# Reshaping a minibinder for an L7Ae-like protein

Our target was the 50S ribosomal protein L7Ae-like protein from Bacillota.

Target sequence: MFLECKERILVGEPDLKTKKKKVIGLKQTLRAIQQNKSCVVYLANDVDEHIIRRLKMACHGKDVKIVITQVGRKELGQICRIDVSAAVVALVQE

Starting minibinder: SNNNMSKAEAKKELEKLLDEMQGLSEDSEEFDKKFMKALKIAEENLSDEILDEIDKSVPDDGDDSLIDFVKEVKKYLEALENQ

Predicted starting complex, target first:
Amino acid sequence: MFLECKERILVGEPDLKTKKKKVIGLKQTLRAIQQNKSCVVYLANDVDEHIIRRLKMACHGKDVKIVITQVGRKELGQICRIDVSAAVVALVQE
Amino acid sequence: SNNNMSKAEAKKELEKLLDEMQGLSEDSEEFDKKFMKALKIAEENLSDEILDEIDKSVPDDGDDSLIDFVKEVKKYLEALENQ
């Protein structure tokens, strides 16, 4: 059982070169966490505090890492190559 | 396949959760707990394919989107119950 949901600040891009499934947005990320999937969750630096609280509550006791990036939601969307800004992006192990 | 009673009970529980959530601050821990319960009900009663369709139809960048998501889940349960 993975109990640790610790925040780390990473500089630079999320690791998007893996073959892990990329999910976009809070709801899809919460669903993956609730399904006990192993996740790395990247947060834009302008994410609302309540979104962080929701993620921490959902990931308690689960194999989830939460990473607060140094980029805003527009730039995080661009890094993930999506047409919209993204406050939350998760890499999910299938 | 069906258990109309099970879907009707899931719908009724979602209605209760929605009423309670609408009376709470969306910044509150109690709101979050109720949303996670609603999400569990959704996952137990709707396929991943339907849930993905609902995710696409509901914006994902604001607090209102959580309540709208639960409302859409209820709508799909109602449609399945009427079949």
């Amino acid at each position: 059982m993975f109990l640790e949901c610790k925040e780390r600040i990473l500089v630079g891009e999320p690791d998007l070169k893996t073959k892990k499934k990329k999910v976009i947005g809070l709801k899809q990320t919460l669903r993956a966490i609730q399904q006990n999937k192993s996740c790395v969750v990247y947060l834009a630096n302008d994410v609302d505090e309540h979104i962080i609280r929701r993620l921490k509550m959902a990931c308690h006791g689960k194999d989830v890492k939460i990473v607060i990036t140094q980029v805003g939601r527009k730039e995080l969307g661009q890094i993930c190559r999506i047409d919209v800004s993204a406050a939350v992006v998760a890499l999910v192990q299938e | 396949s069906n258990n109309n009673m099970s879907k009707a009970e899931a719908k009724k529980e979602l209605e209760k959760l929605l009423d309670e959530m609408q009376g709470l601050s969306e910044d509150s821990e109690e709101f979050d707990k109720k949303f996670m319960k609603a999400l569990k009900i959704a996952e137990e009663n709707l396929s991943d394919e339907i849930l993905d369709e609902i995710d696409k139809s509901v914006p994902d960048d604001g607090d209102d989107s959580l309540i709208d998501f639960v409302k859409e889940v209820k709508k799909y349960l109602e449609a399945l119950e009427n079949q």

Every structure and binding effect here was computed rather than measured, so any of them may be mistaken.

## 1. D32E

We began in the binder's second helix with D32E. The aspartate formed salt bridges with the target's R53 and R54 and rested against R54 and M57.

The change was predicted to impair binding, and the starting design remained our best so far, the incumbent. The mutant could not be placed reliably on the target. Glutamate keeps the charge but adds a methylene group, so this site probably needed the acid at just the right distance.

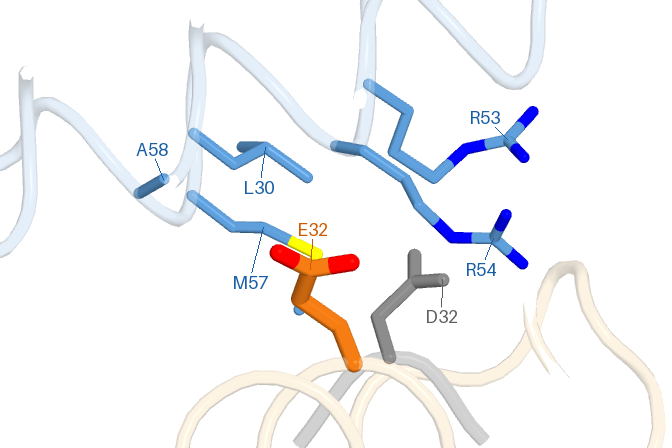
Binder change D32E near target R53, R54 and M57, with the old side chain in gray, the new one in orange and target residues in blue. These views use one predicted model apiece and draw its polar contacts as dashes; the text goes by what most predictions agree on, which may be fewer bonds.

## 2. D27Y

Next came D27Y, in a binder loop whose backbone at this position hydrogen-bonded to target R53.

Predicted affinity was essentially unchanged, and the incumbent stayed. Tyrosine kept that bond and added a contact with target H50. A backbone bond can survive very different side chains, which may explain the tolerance.

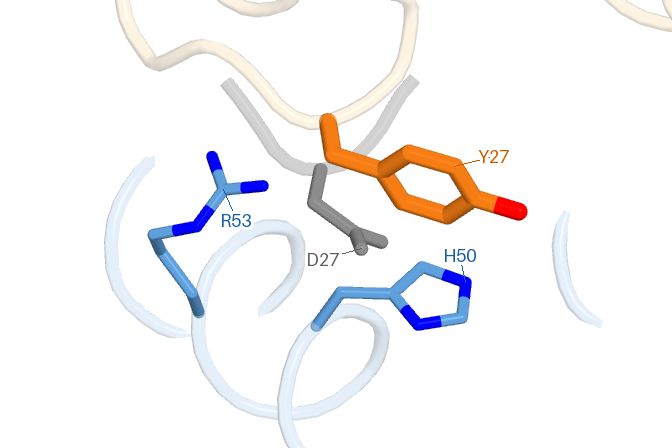
Binder change D27Y beside target H50 and R53.

## 3. L39Y

Back in the second helix, L39Y replaced a leucine nestled against target L30, R31 and Q34.

This mutant ranked worse and was set aside. It had no dependable bound position, but a plausible reading is that the large, rigid ring did not fit where leucine had.

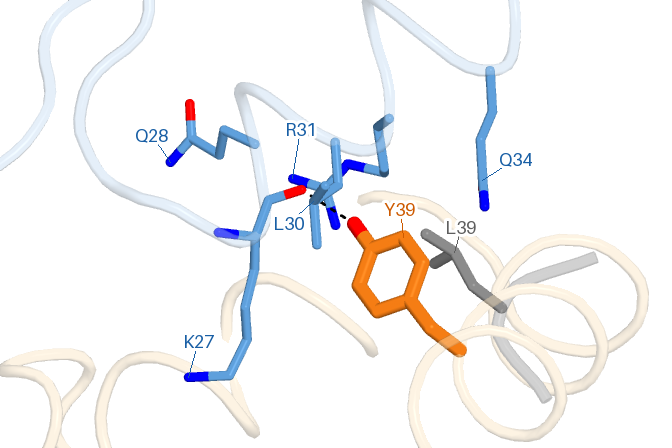
Binder change L39Y among target K27, Q28, L30, R31 and Q34.

## 4. E29A and D55R

Here two changes came together. E29A shortened a second-helix residue lying against target M57. D55R reversed the charge of a third-helix residue that touched target K27 and Q28 and formed a salt bridge with R31.

The pair was computed to be unfavorable and was dropped. The binding arrangement became uncertain. A long, positive arginine beside the target's K27 and R31 is a natural suspect, though the loss of the glutamate could also have mattered.

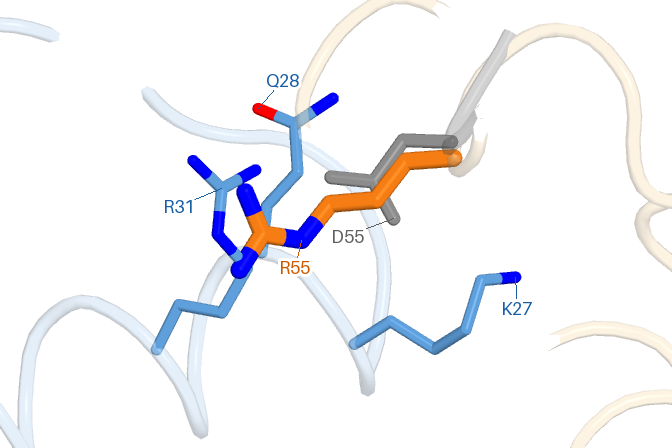
Binder change D55R near target K27, Q28 and R31, with the mutant laid onto the earlier design's pose.

## 5. D55Q

D55Q took that same binder aspartate, with its contacts to target K27, Q28 and R31, and made it longer and neutral.

The change was predicted to diminish binding, so the incumbent held. Again no trustworthy complex emerged. The extra length may have been awkward here, although this mutant alone could not separate length from charge.

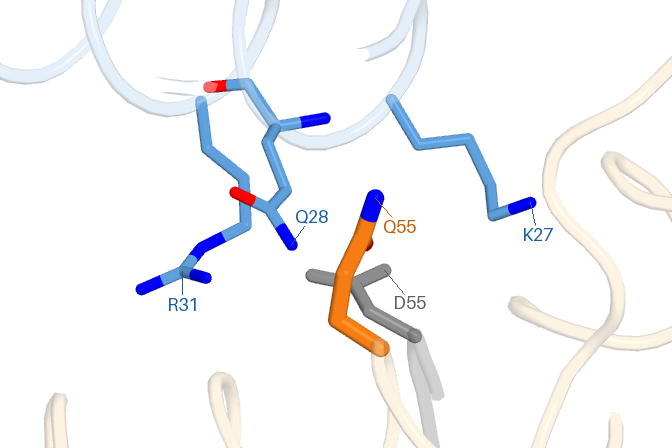
Binder change D55Q beside target K27, Q28 and R31.

## 6. F69N

In the binder's fourth helix, F69N exchanged a phenylalanine that leaned on target K27 for a small polar residue.

Predicted affinity was lower, and we kept the phenylalanine. The mutant's placement was unresolved. A lysine has a hydrocarbon stem beneath its charge, and the ring probably offered that stem a surface that asparagine could not.

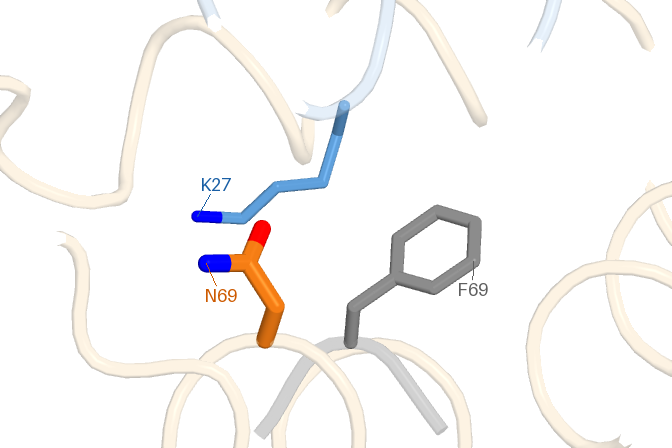
Binder change F69N next to target K27.

## 7. E43V

E43V put a small hydrophobic residue into the second helix, where the glutamate had formed a salt bridge with target R31.

It was predicted to boost binding and became the incumbent. The valine settled against target Q34 and Q35. Elsewhere, binder K40 reached Q34, while binder D63 lost its hydrogen bond to target H50. Exposed salt bridges are often worth little in water, and a close fit against the glutamines may have been worth more.

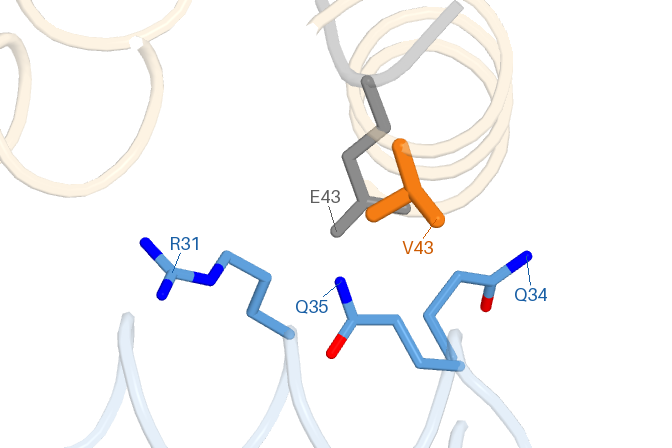
Binder change E43V near target R31, Q34 and Q35.

## 8. M36L

With V43 in place, we moved along the same helix to M36L. In the incumbent, the methionine touched target A58.

This mutant ranked better, and the leucine was carried forward. It contacted both M57 and A58, and its backbone hydrogen-bonded to target Q34. Binder E29 also came against target R53, while binder K40 left Q34. The shorter, less flexible leucine seems to have seated the helix more snugly on this hydrophobic patch.

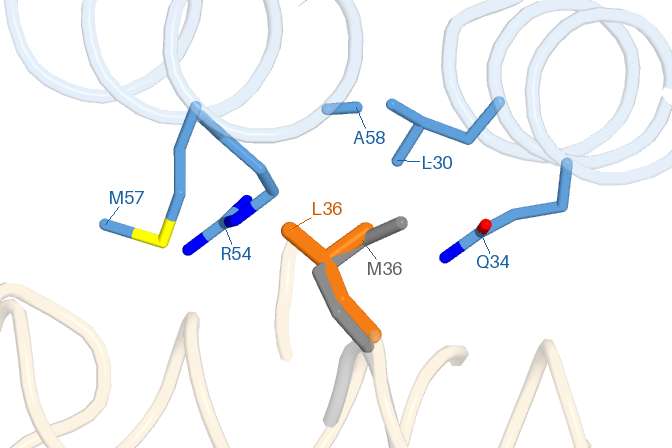
Binder change M36L among target L30, Q34, R54, M57 and A58.

## 9. V43H

V43H offered a polar ring in place of the binder valine lying against target Q34 and Q35.

Predicted affinity was far lower, so valine stayed. Histidine touched Q35 and even hydrogen-bonded to it, and binder L66 gained a contact with target R54, but position 43 no longer met Q34. A new hydrogen bond apparently could not make up for the compact nonpolar fit.

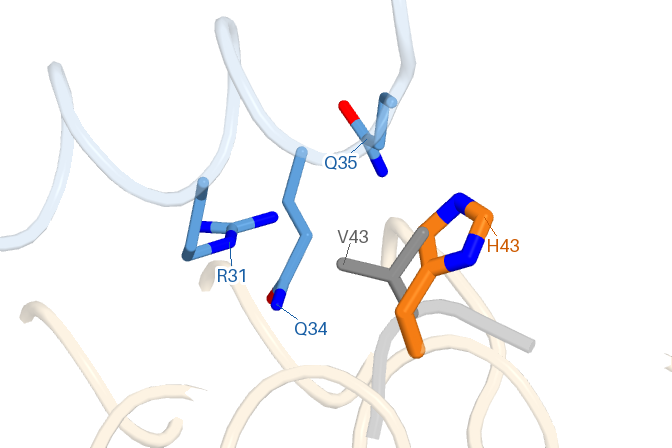
Binder change V43H beside target R31, Q34 and Q35.

## 10. D55N

We returned to the third helix with D55N, which keeps the side chain's size and removes its charge. By now the aspartate formed salt bridges with target K27 and R31.

The change was computed to be favorable, giving us a new incumbent. Asparagine gave up those bridges and lay against target Q28. Meanwhile binder L36 reached target L30, and binder S65 hydrogen-bonded to target K27. Set beside the glutamine and arginine mutants, this suggested that a short side chain mattered more here than a negative charge.

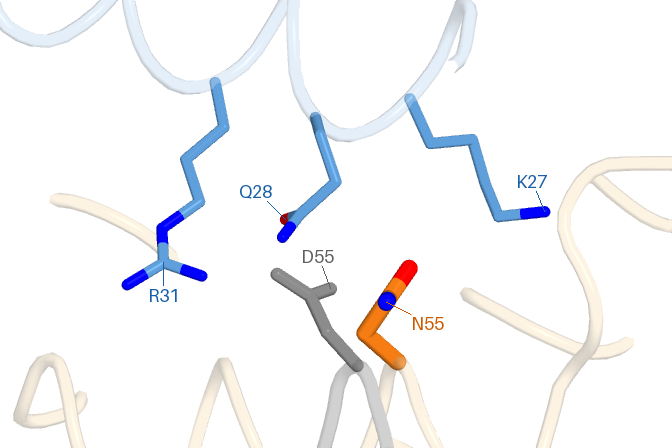
Binder change D55N near target K27, Q28 and R31.

## 11. V43E

V43E restored the original glutamate, now in a binder carrying L36 and N55. The valine it replaced was touching target Q35.

The reversal was predicted to impair binding severely and was discarded. No convincing bound arrangement was found. Both glutamate and histidine had now fallen short of valine, supporting a preference for something small and nonpolar at this spot.

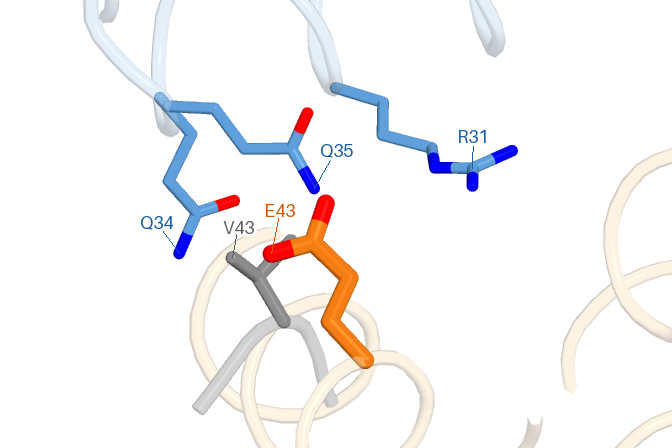
Binder change V43E beside target R31, Q34 and Q35.

## 12. L36I

L36I simply moved a branch in the side chain. The binder's leucine sat against target L30, M57 and A58, with a backbone hydrogen bond to Q34.

The mutant ranked far worse, and leucine remained. Its position on the target could not be established. Isoleucine branches right next to the backbone, unlike leucine or methionine, and that shape probably fitted poorly despite being just as hydrophobic.

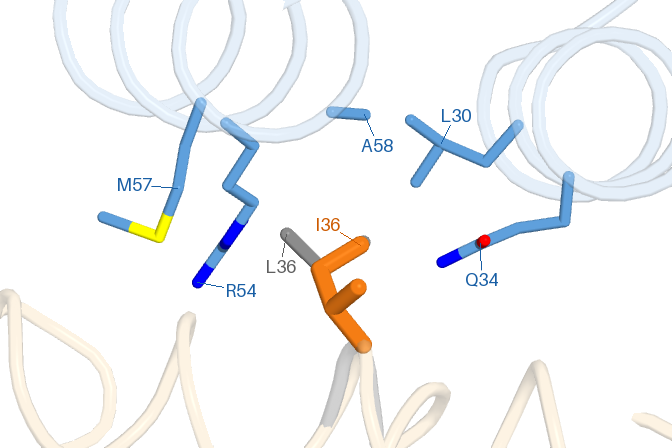
Binder change L36I near target L30, Q34, M57 and A58, with the mutant laid onto the earlier design's pose.

## 13. E26D and L66Y

E26D shortened a binder loop residue whose backbone hydrogen-bonded to target R54. Alongside it, L66Y enlarged a fourth-helix residue touching target K27 and R54.

Together they were predicted to diminish binding, and neither was kept. Yet both positions retained their contacts, while binder F35 and L39 gained contacts with target K27 and R31, respectively. The contacts did not explain the decline, and neither change could be singled out.

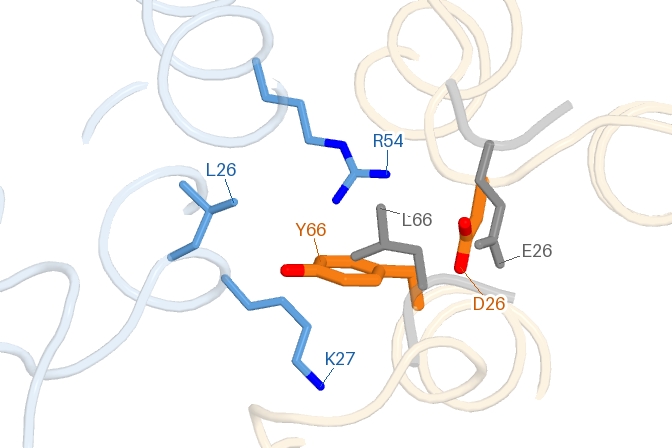
Binder changes L66Y and E26D, with target L26, K27 and R54.

## 14. E26T and D27K

This mutant replaced neighboring acids in the binder loop, through E26T and D27K. Their backbones hydrogen-bonded to target R54 and R53, respectively.

Predicted affinity was higher, and both changes entered the incumbent. The backbone bonds persisted, and the new lysine lay against target H50. Binder L36 lost touch with target L30, and hydrogen bonds disappeared from binder D60 to the target's L26 backbone and from binder S65 to target K27.

Was the H50 contact responsible? Tyrosine had made it too, without a gain, so the contacts left the reason open and the credit belonged to the pair.

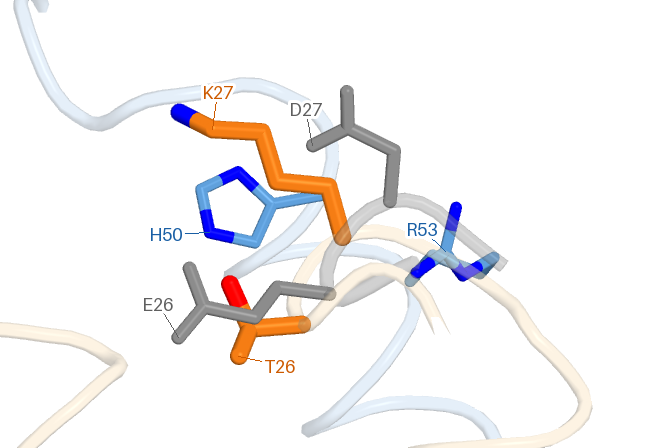
Binder changes D27K and E26T, with target H50 and R53.

## 15. D63N and L66Q

D63N and L66Q both fell in the binder's fourth helix. The aspartate touched and hydrogen-bonded to target H50 and formed a salt bridge with R54. The leucine rested against target K27 and R54.

The combination was computed to be strongly unfavorable, so the incumbent stood. Asparagine only grazed H50 and R54, and glutamine scarcely reached R54. Removing a charge and a hydrophobic surface together probably loosened this helix from the target, though their shares could not be separated.

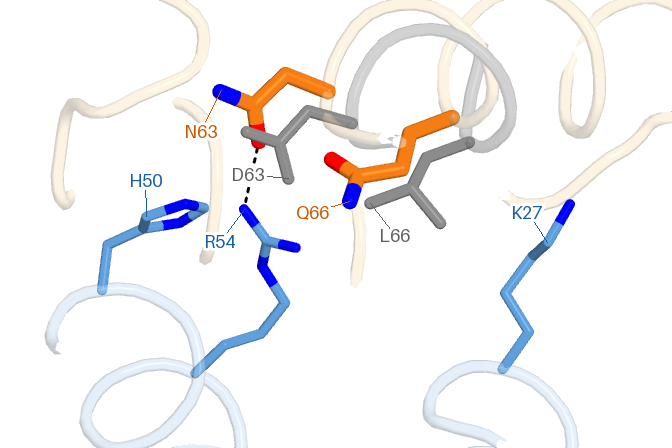
Binder changes D63N and L66Q near target K27, H50 and R54.

## 16. E29D and D63E

E29D and D63E preserved charge and altered reach. Binder E29 lay against target R53 and M57, while binder D63 engaged target H50 and R54 as before.

This pair was predicted to diminish binding sharply and was not retained. D29 kept only M57. E63 still hydrogen-bonded to H50 but lost its close fit there and the R54 salt bridge. The binder's K27 also lost its backbone bond to target R53. Side-chain length likely mattered at one or both positions.

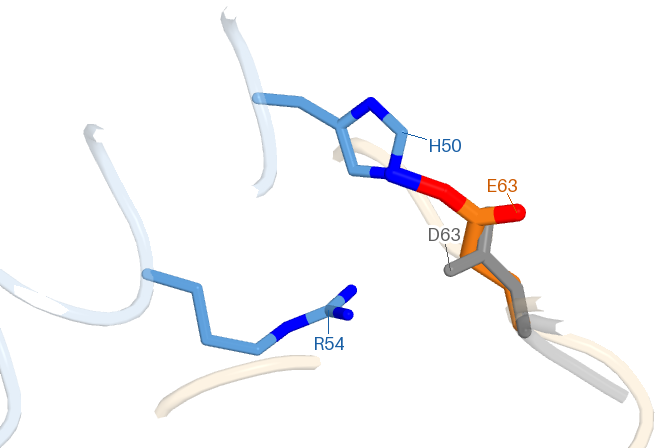
Binder change D63E beside target H50 and R54.

## 17. K74I

K74I made a charged residue in the binder's fourth helix hydrophobic. The lysine had no lasting contact with the target.

Predicted affinity was much lower, leaving the incumbent in place. Isoleucine made no steady contact either, so the interface offered no explanation. An effect on the binder's own fold was one possibility.

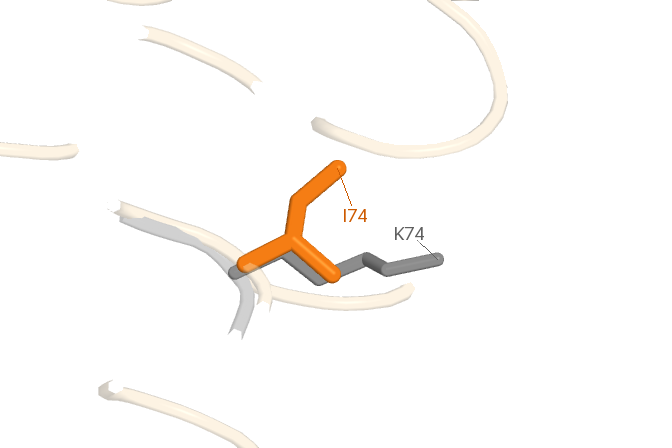
Binder change K74I, with no target residue close enough to be drawn.

## What the predictions favored

The best design overall came from mutant 14 and carried E26T, D27K, M36L, E43V and D55N. It ranked far better than the start, and its interface was predicted with confidence.

Final minibinder: SNNNMSKAEAKKELEKLLDEMQGLSTKSEEFDKKFLKALKIAVENLSDEILDEINKSVPDDGDDSLIDFVKEVKKYLEALENQ

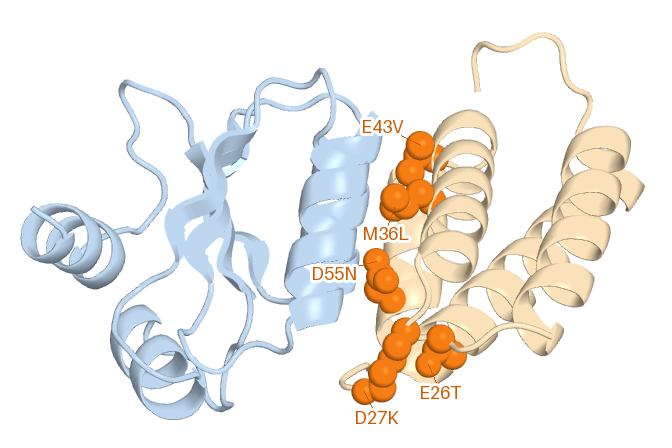
The final complex, with the target in pale blue, the binder in pale orange and side chains that differ from the start as orange spheres.

So what did this target want? The predictions favored closely fitted hydrophobic residues along the binder's second helix: L36 against target M57 and A58, L39 against L30 and Q34, and V43 against Q34 and Q35. In the fourth helix, they favored keeping F69 against target K27, with L66 nearby touching K27 and R54.

Short acids faced the target's arginines, with binder D32 pairing with R53 and R54, D63 with R54, and D48 and D52 with R31. The evidence for keeping aspartate was direct at 32, came from paired changes at 63, and was untested at the others. At binder position 55, a short, neutral asparagine hydrogen-bonding to target Q28 was preferred. Loop positions 26 and 27 held on mainly through their backbone and did best as threonine and lysine together.

The predictions argued against longer side chains at binder positions 32 and 55, isoleucine at 36, tyrosine at 39, glutamate or histidine at 43, asparagine at 69 and, away from the interface, isoleucine at 74. Above all, they favored getting a side chain's length and shape right over adding a salt bridge or hydrogen bond wherever one was possible.